The binder, a nanobody, covers a mostly helical patch of the bacterial small ribosomal subunit protein bS18. On this surface, lysines and other polar side chains sit among exposed aliphatic and aromatic ones, with neighboring loops completing the site.

Target sequence: MARRRGKRRKVCYFTVNKIEKIDYKDVDLLKKFISERGKILPRRVTGTSAKYQRQLTKAIKRSRHVALLPYVKEQ

Starting nanobody: EVQLLESGGGLVQPGGSLRLSCAASGFISKYDQLSWVRQAPGKGPEWVSGITLRNGNTYYADSVKGRFTISRDNSKNTLYLQMNSLRAEDTAVYYCARNTGPFLFSLDYLDYRGQGTLVTVSS

Folding the sequences together gives this model.
Amino acid sequence: MARRRGKRRKVCYFTVNKIEKIDYKDVDLLKKFISERGKILPRRVTGTSAKYQRQLTKAIKRSRHVALLPYVKEQ
Amino acid sequence: EVQLLESGGGLVQPGGSLRLSCAASGFISKYDQLSWVRQAPGKGPEWVSGITLRNGNTYYADSVKGRFTISRDNSKNTLYLQMNSLRAEDTAVYYCARNTGPFLFSLDYLDYRGQGTLVTVSS
């Protein structure tokens, strides 16, 4: 049934947007990679490269530490 | 408030061309993308094309690659879709949408504000 040529390809957001450094203060960027419940979206979901996923995780954790982003919500 | 206003649709013969416009106003983050989405009568929405606002990278659905070109005029905050070699299956209402998520080729996180512009490809 699904005759679409291939699934929609996942590509690394940071590579396409040419973002070389992920700034923990850049809340508008970081929020894109956090679910509605506040969990960091994994690489398999977003297509983020391992290099950028490590930077992203560090930036999000640092941003939470300084209260720019919320922690994971229960439920 | 973000507003997206589509124009440029019409009736065209197969093989013809049209250029759609989307006038954007209001605050749009440099980390967002703008996209064209279409919905044929009786069908679900289909993502067509997108452009990143940070660096102007363009990407296309396989169904339109090589025939459609997305572009943006930064000075006028206007998004364009140049549609060439139009086919009957391109008949749809075309929407300009803001993509606020991390997924570059997805219908998720799309924010539709306009009423769309109808493109009819028929003999």

Numbering runs sequentially along each chain and follows no antibody scheme. At the start, CDR1 lies against the target's Asp26, Asp28, Leu29 and Lys32, CDR2 runs along its Val16 to Ile19, and CDR3 reaches from its Val11 across to Phe33 and Thr46. All structures and binding outcomes here come from computation, not from experiment. Each mutant is made from the baseline, meaning the best design so far, and compared with it.

## Mutant 1: positions 32 and 55

Changing aspartate 32 to tyrosine and asparagine 55 to valine gives a mutant that ranks below the baseline for predicted binding. In the baseline, Asp32 forms a salt bridge with target Lys32, and Asn55 hydrogen-bonds to the backbone of target Val16. Neither replacement has the chemistry to keep its predecessor's bond, but the mutant cannot be placed reliably, so the cause remains an inference. Both edits are dropped.

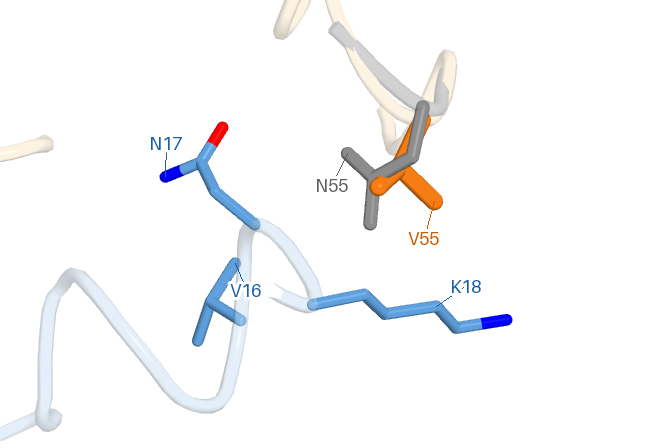
Asparagine 55 to valine, with the old side chain in gray, the new one in orange, and target Val16, Asn17 and Lys18 in blue. Here and below, any dashes link polar atoms that lie close in one sampled model; the description keeps to bonds found in a majority of the models.

## Mutant 2: positions 33 and 102

Glutamine 33 to isoleucine with proline 102 to leucine is predicted to make a much looser binder. Gln33 only grazes target Tyr13, whereas Pro102 nestles against target Lys32, Phe33 and Thr46. Proline also restricts the backbone, so losing it may unsettle CDR3. There is no dependable model of this complex to check that against, and the baseline stands.

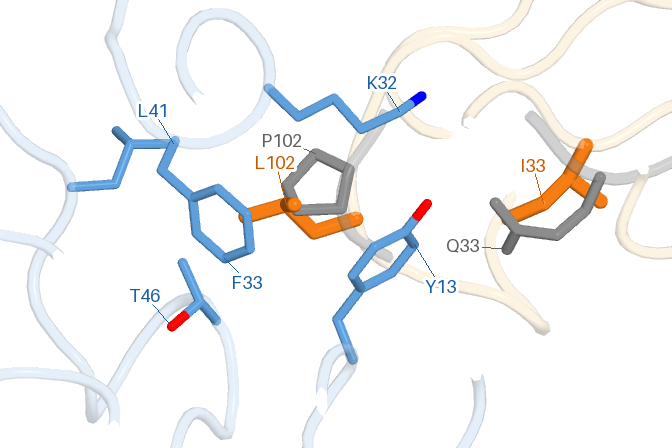
Proline 102 to leucine and glutamine 33 to isoleucine, with target Tyr13, Lys32, Phe33 and Thr46.

## Mutant 3: positions 31 and 103

Tyrosine 31 to phenylalanine with phenylalanine 103 to glutamate seems, in the prediction, to favor complex formation. Phe31 gives up the hydrogen bond to target Asp26 and the contact with Ile19, but still lies against Asp26, Asp28 and Leu29 and keeps its backbone bonds to Tyr13 and Lys32.

Position 103 trades packing against target Val45 and Thr46 for a salt bridge with Lys10. An acid plausibly suits this basic stretch of the target, although neither edit is tested alone. Both are carried forward.

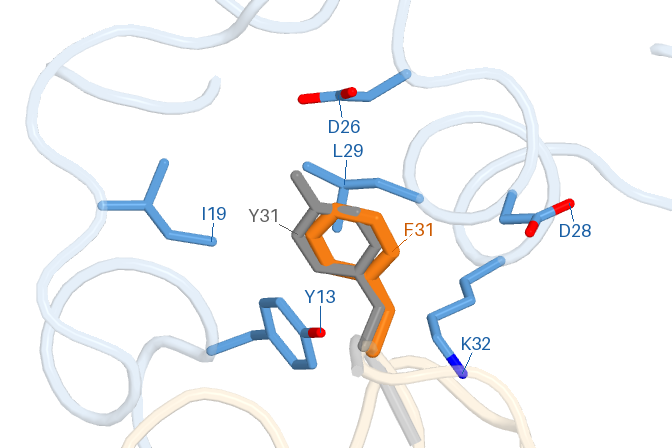
Tyrosine 31 to phenylalanine, among target Ile19, Asp26, Asp28 and Leu29.

## Mutant 4: positions 31 and 55

With phenylalanine 31 to tryptophan and asparagine 55 to threonine, predicted affinity stays about the same. The larger ring adds contact with target Ile19 and Lys32. Thr55 rests against target Asn17 and Lys18 but lacks the hydrogen bond to the Asn17 backbone, and the binder's Leu104 loses touch with target Tyr13. Gains and losses may cancel, and the baseline is kept.

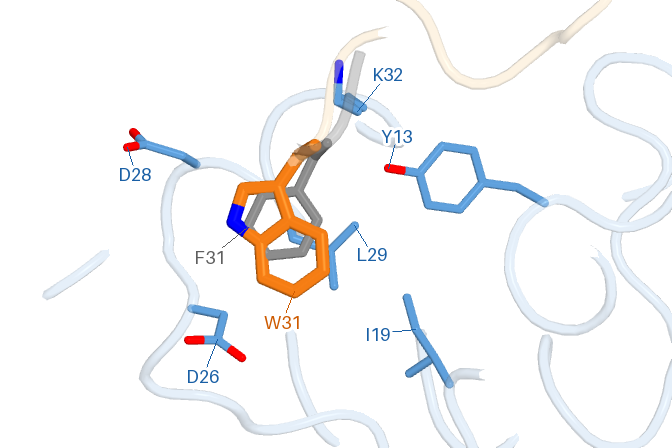
Phenylalanine 31 to tryptophan, with target Tyr13, Ile19, Leu29 and Lys32.

## Mutant 5: positions 29 and 32

If the binder acquires serine 29 to threonine and aspartate 32 to tyrosine, the complex is expected to be far less stable. Ser29 merely brushes target Asp28, while Asp32 pairs with target Lys32. No trustworthy structure emerges, just as with the earlier Tyr32 mutant, which makes the lost charge pair or the bulky ring the likelier cause. Neither edit is retained.

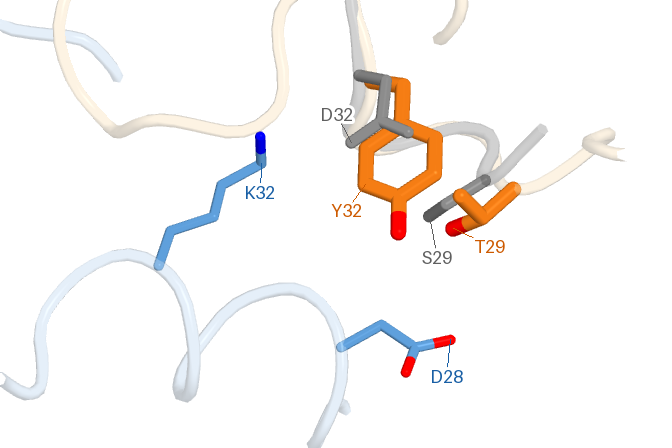
Aspartate 32 to tyrosine and serine 29 to threonine, beside target Asp28 and Lys32.

## Mutant 6: positions 54 and 57

The mutant carrying arginine 54 to leucine and asparagine 57 to aspartate ranks above the baseline for predicted binding. The old side chains hydrogen-bond to the target backbone at Asn17 and Val16, respectively. Both bonds go, but Leu54 keeps the contact with target Ile19, and Asp57 makes a salt bridge with target Lys18. Removing a positive charge and adding a negative one may both help against a lysine-rich surface. The pair joins the baseline.

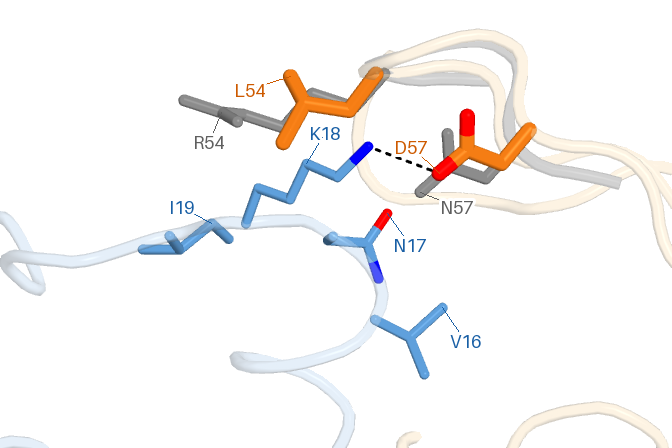
Arginine 54 to leucine and asparagine 57 to aspartate, along target Val16, Asn17, Lys18 and Ile19.

## Mutant 7: positions 52 and 55

Threonine 52 to leucine with asparagine 55 to isoleucine likely makes a tighter binder, according to the prediction. Thr52 hardly reaches the target, whereas Leu52 settles against its Val16. Ile55 replaces hydrogen bonds to the backbone of target Val16 and Asn17 with packing against Asn17 and Lys18. Exposed hydrogen bonds compete with water, so covering this stretch with nonpolar side chains may be worth more. Both edits are kept.

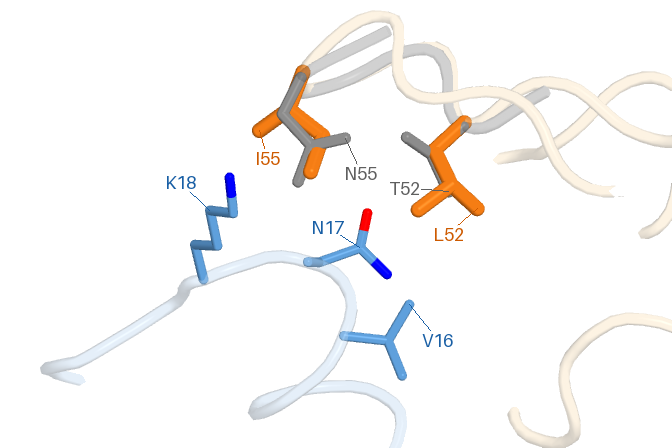
Asparagine 55 to isoleucine and threonine 52 to leucine, with target Val16, Asn17 and Lys18.

## Mutant 8: positions 52 and 104

Relative to the baseline, leucine 52 to serine with leucine 104 to phenylalanine is predicted to disfavor complex formation. Ser52 gains a hydrogen bond to target Asn17 but no longer covers Val16. Phe104 still meets target Tyr13 and Val16, yet loses leucine's contact with Val11. Each edit gives up some nonpolar packing, so either could be responsible, and neither goes forward.

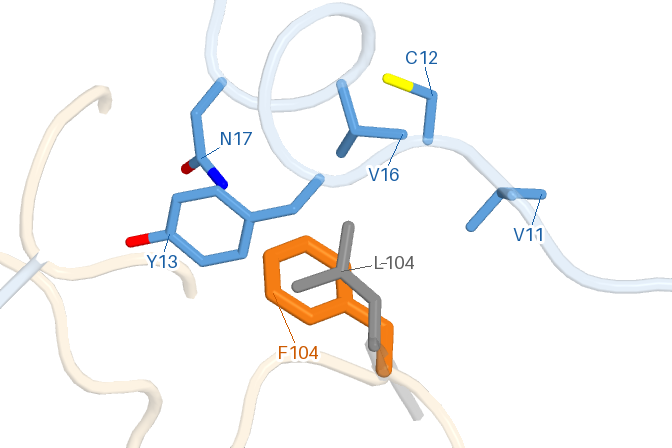
Leucine 104 to phenylalanine, near target Val11, Tyr13 and Val16.

## Mutant 9: positions 52 and 59

With leucine 52 to histidine and tyrosine 59 to phenylalanine, predicted affinity falls sharply. His52 leaves target Val16 to pack and hydrogen-bond with Tyr13 and Asn17, while position 59 touches Val16 with either ring. The binder also shifts, bringing its Phe31 against target Ile19. The new contacts may come at the cost of the overall fit, though they do not explain so large a drop. The baseline is unchanged.

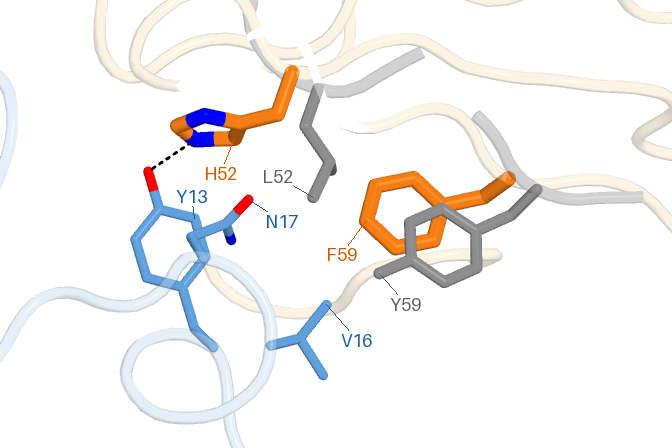
Leucine 52 to histidine and tyrosine 59 to phenylalanine, with target Tyr13, Val16 and Asn17.

## Mutant 10: positions 55 and 102

Given isoleucine 55 to valine and proline 102 to tryptophan, the complex is expected to be about as stable as before. Val55 keeps the packing against target Asn17 and Lys18. Trp102 retains proline's partners and also reaches target Lys10 and Val45, but the binder moves and its Glu103 loses the salt bridge to Lys10. Extra packing may offset that loss. The edits are not adopted.

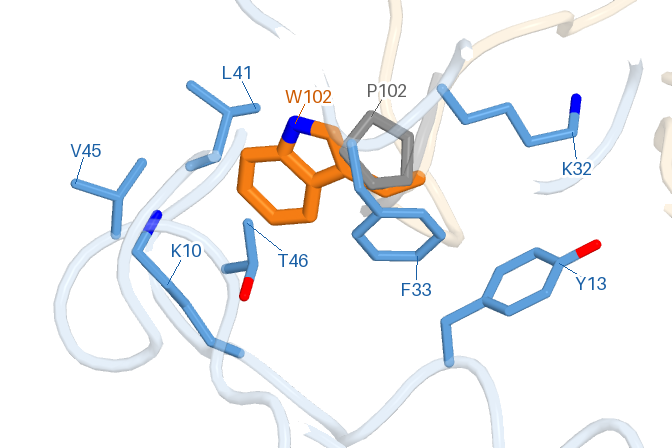
Proline 102 to tryptophan, among target Lys10, Lys32, Phe33, Val45 and Thr46.

## Mutant 11: positions 31 and 102

Changing phenylalanine 31 to methionine and proline 102 to glutamate puts the mutant far below the baseline for predicted binding. The new contacts cannot be modelled with confidence. Methionine replaces the rigid ring lying against target Leu29, and glutamate brings a charge to where proline meets target Phe33, which could be costly to shield from water. Both edits are discarded.

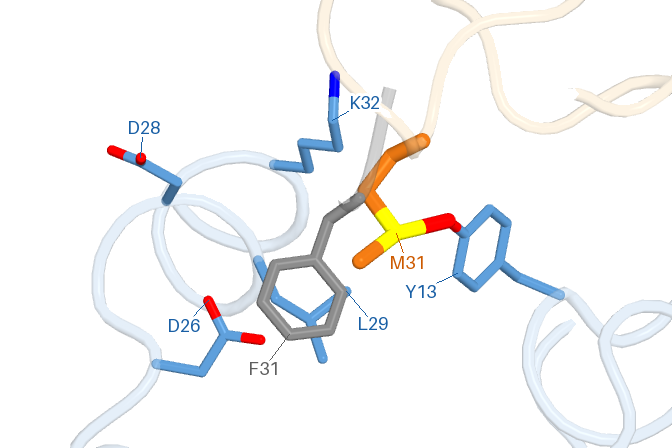
Phenylalanine 31 to methionine, with target Asp26, Asp28, Leu29 and Lys32.

## Mutant 12: positions 31 and 102

Phenylalanine 31 to valine with proline 102 to tryptophan is predicted to make a looser binder. Val31 keeps the backbone hydrogen bonds and touches target Asp28, Leu29 and Lys32, but falls short of Asp26. Trp102 adds target Val45, and the binder's Gly101 gains a backbone bond to target Lys32. Since Trp102 is tolerated in mutant 10, suspicion falls on losing the ring at 31. The baseline holds.

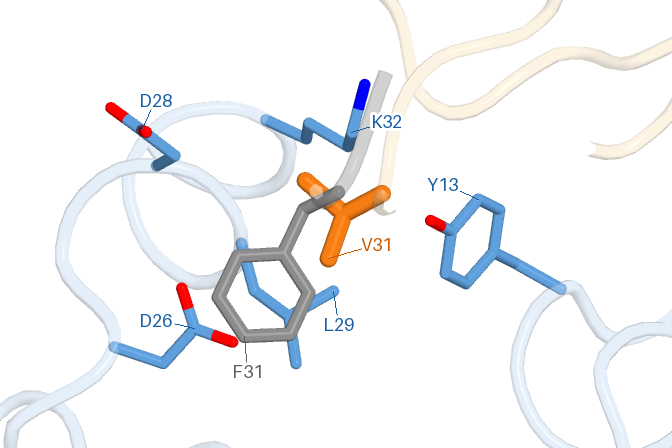
Phenylalanine 31 to valine, beside target Asp26, Asp28 and Leu29.

## Mutant 13: positions 31 and 52

Phenylalanine 31 to tyrosine with leucine 52 to serine seems, as modelled, to work against complex formation. Tyr31 regains its hydrogen bond to target Asp26 and its contact with Ile19. Ser52 again swaps packing against target Val16 for a bond to Asn17, and the binder's Ile55 loses target Lys18. Both Ser52 mutants fare worse, suggesting that the added bond does not repay the lost leucine. Neither edit is kept.

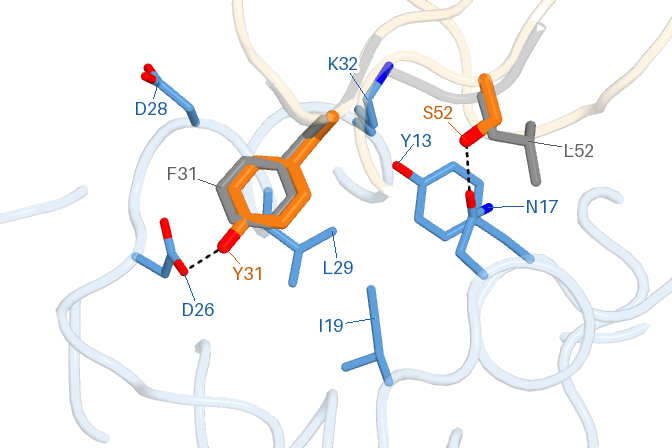
Phenylalanine 31 to tyrosine and leucine 52 to serine, with target Asn17, Ile19, Asp26 and Leu29.

## Mutant 14: positions 31 and 102

With phenylalanine 31 to valine and proline 102 to leucine, predicted affinity drops steeply. Leu102 adds contact with target Tyr13, but the binder shifts. Its Val31 lacks the backbone bond to target Lys32, its Glu103 parts from target Lys10, and its Leu104 leaves target Tyr13. Only position 102 differs from mutant 12, so leucine appears less suitable there than tryptophan, at least alongside Val31. The baseline stays.

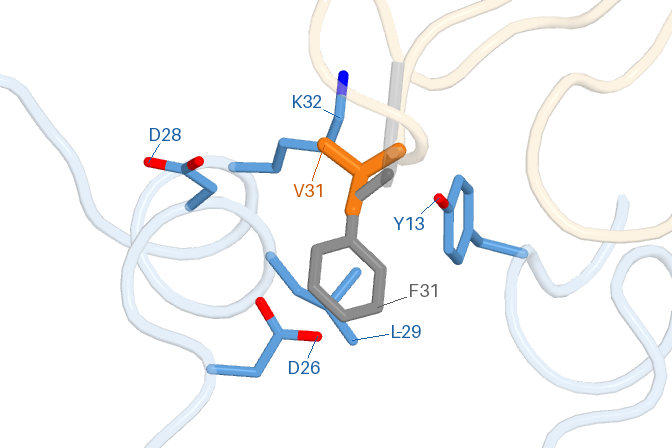
Phenylalanine 31 to valine, with target Tyr13, Asp28, Leu29 and Lys32.

## Mutant 15: positions 32 and 104

If the binder takes on aspartate 32 to serine and leucine 104 to arginine, the complex is expected to be much less stable. Ser32 scarcely reaches target Lys32 and cannot form the salt bridge. Leu104 covers target Val11, Tyr13 and Val16, whereas Arg104 only skims the valines, and the binder changes position. A charge pair and a hydrophobic contact disappear together, so the blame cannot be divided. Both edits are dropped.

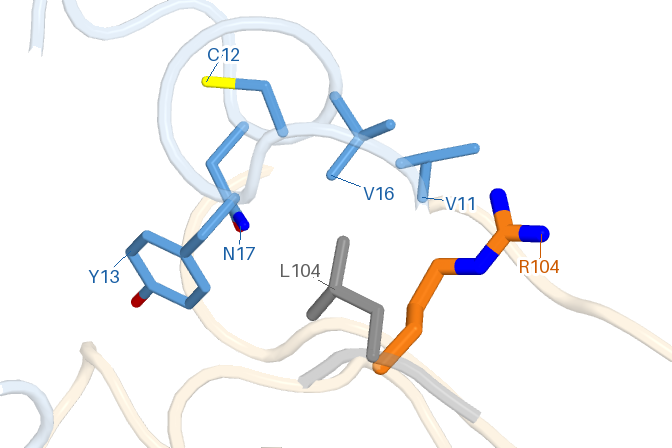
Leucine 104 to arginine, near target Val11, Tyr13 and Val16.

## Mutant 16: positions 55 and 102

The mutant with isoleucine 55 to glutamine and proline 102 to aspartate ranks far lower than the baseline for predicted binding. Polar side chains replace ones that rest against target Asn17 and Lys18, and against Lys32, Phe33 and Thr46, respectively. The mutant's placement is uncertain, but the result echoes Glu102 and suggests that an acid is unwelcome here despite the nearby lysine. Nothing is carried forward.

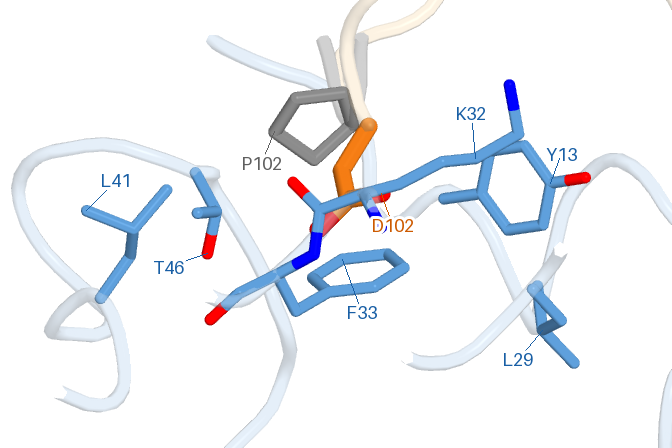
Proline 102 to aspartate, laid onto the earlier design's pose, with target Lys32, Phe33, Leu41 and Thr46.

## Mutant 17: positions 32 and 54

Aspartate 32 to asparagine with leucine 54 to arginine is computed to make a far looser binder. Asn32 is close to aspartate in size but uncharged, and it makes only glancing contact with target Lys32. Arg54 recovers its bond to the backbone of target Asn17, while the binder shifts and its Ile55 loses target Lys18. The missing salt bridge is again a likely cause, though the restored positive charge may contribute. The baseline remains.

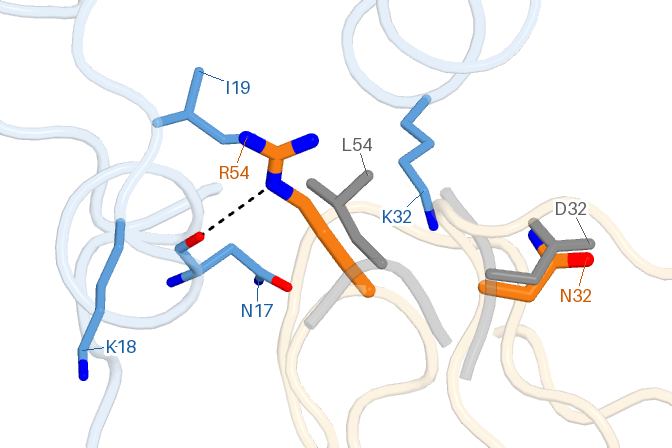
Leucine 54 to arginine and aspartate 32 to asparagine, with target Asn17, Lys18, Ile19 and Lys32.

## The resulting design

The best design overall is mutant 7, which carries Phe31, Leu52, Leu54, Ile55, Asp57 and Glu103. Its predicted binding is far better than that of the starting nanobody, and its interface is modelled with moderate confidence.

Final sequence: EVQLLESGGGLVQPGGSLRLSCAASGFISKFDQLSWVRQAPGKGPEWVSGILLLIGDTYYADSVKGRFTISRDNSKNTLYLQMNSLRAEDTAVYYCARNTGPELFSLDYLDYRGQGTLVTVSS

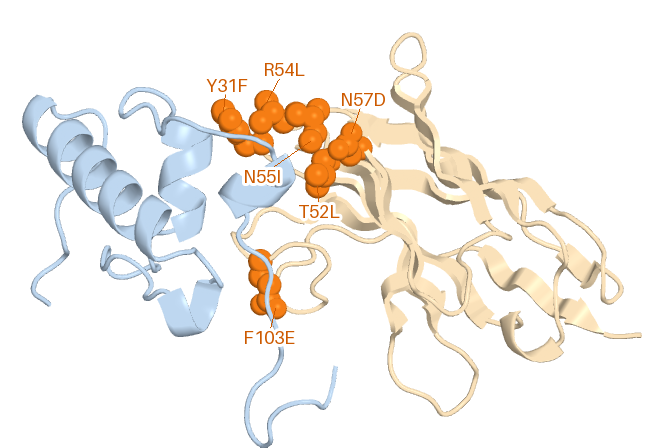
The whole final complex, with the target in pale blue, the binder in pale orange, and side chains that differ from the start as orange spheres.

In CDR1, the predictions favor Asp32 paired with target Lys32. Every mutant lacking that acid does worse, although each also carries another edit. They also favor an aromatic ring at 31, lying against target Asp26, Asp28 and Leu29, over valine or methionine.

In CDR2, they favor aliphatic side chains at 52, 54 and 55 to cover target Val16 through Ile19. Asp57 arrives in an improving pair, but its salt bridge is absent from the final model, so its role is uncertain.

In CDR3, they favor proline at 102 against target Phe33, with tryptophan tolerated in one pairing, glutamate at 103 beside target Lys10, and leucine at 104 over target Val11, Tyr13 and Val16.

Bearing in mind that all the edits come in pairs, the predictions argue against neutralizing position 32, putting leucine or an acid at 102, putting arginine or phenylalanine at 104, and trading the packing at 52 for a hydrogen bond.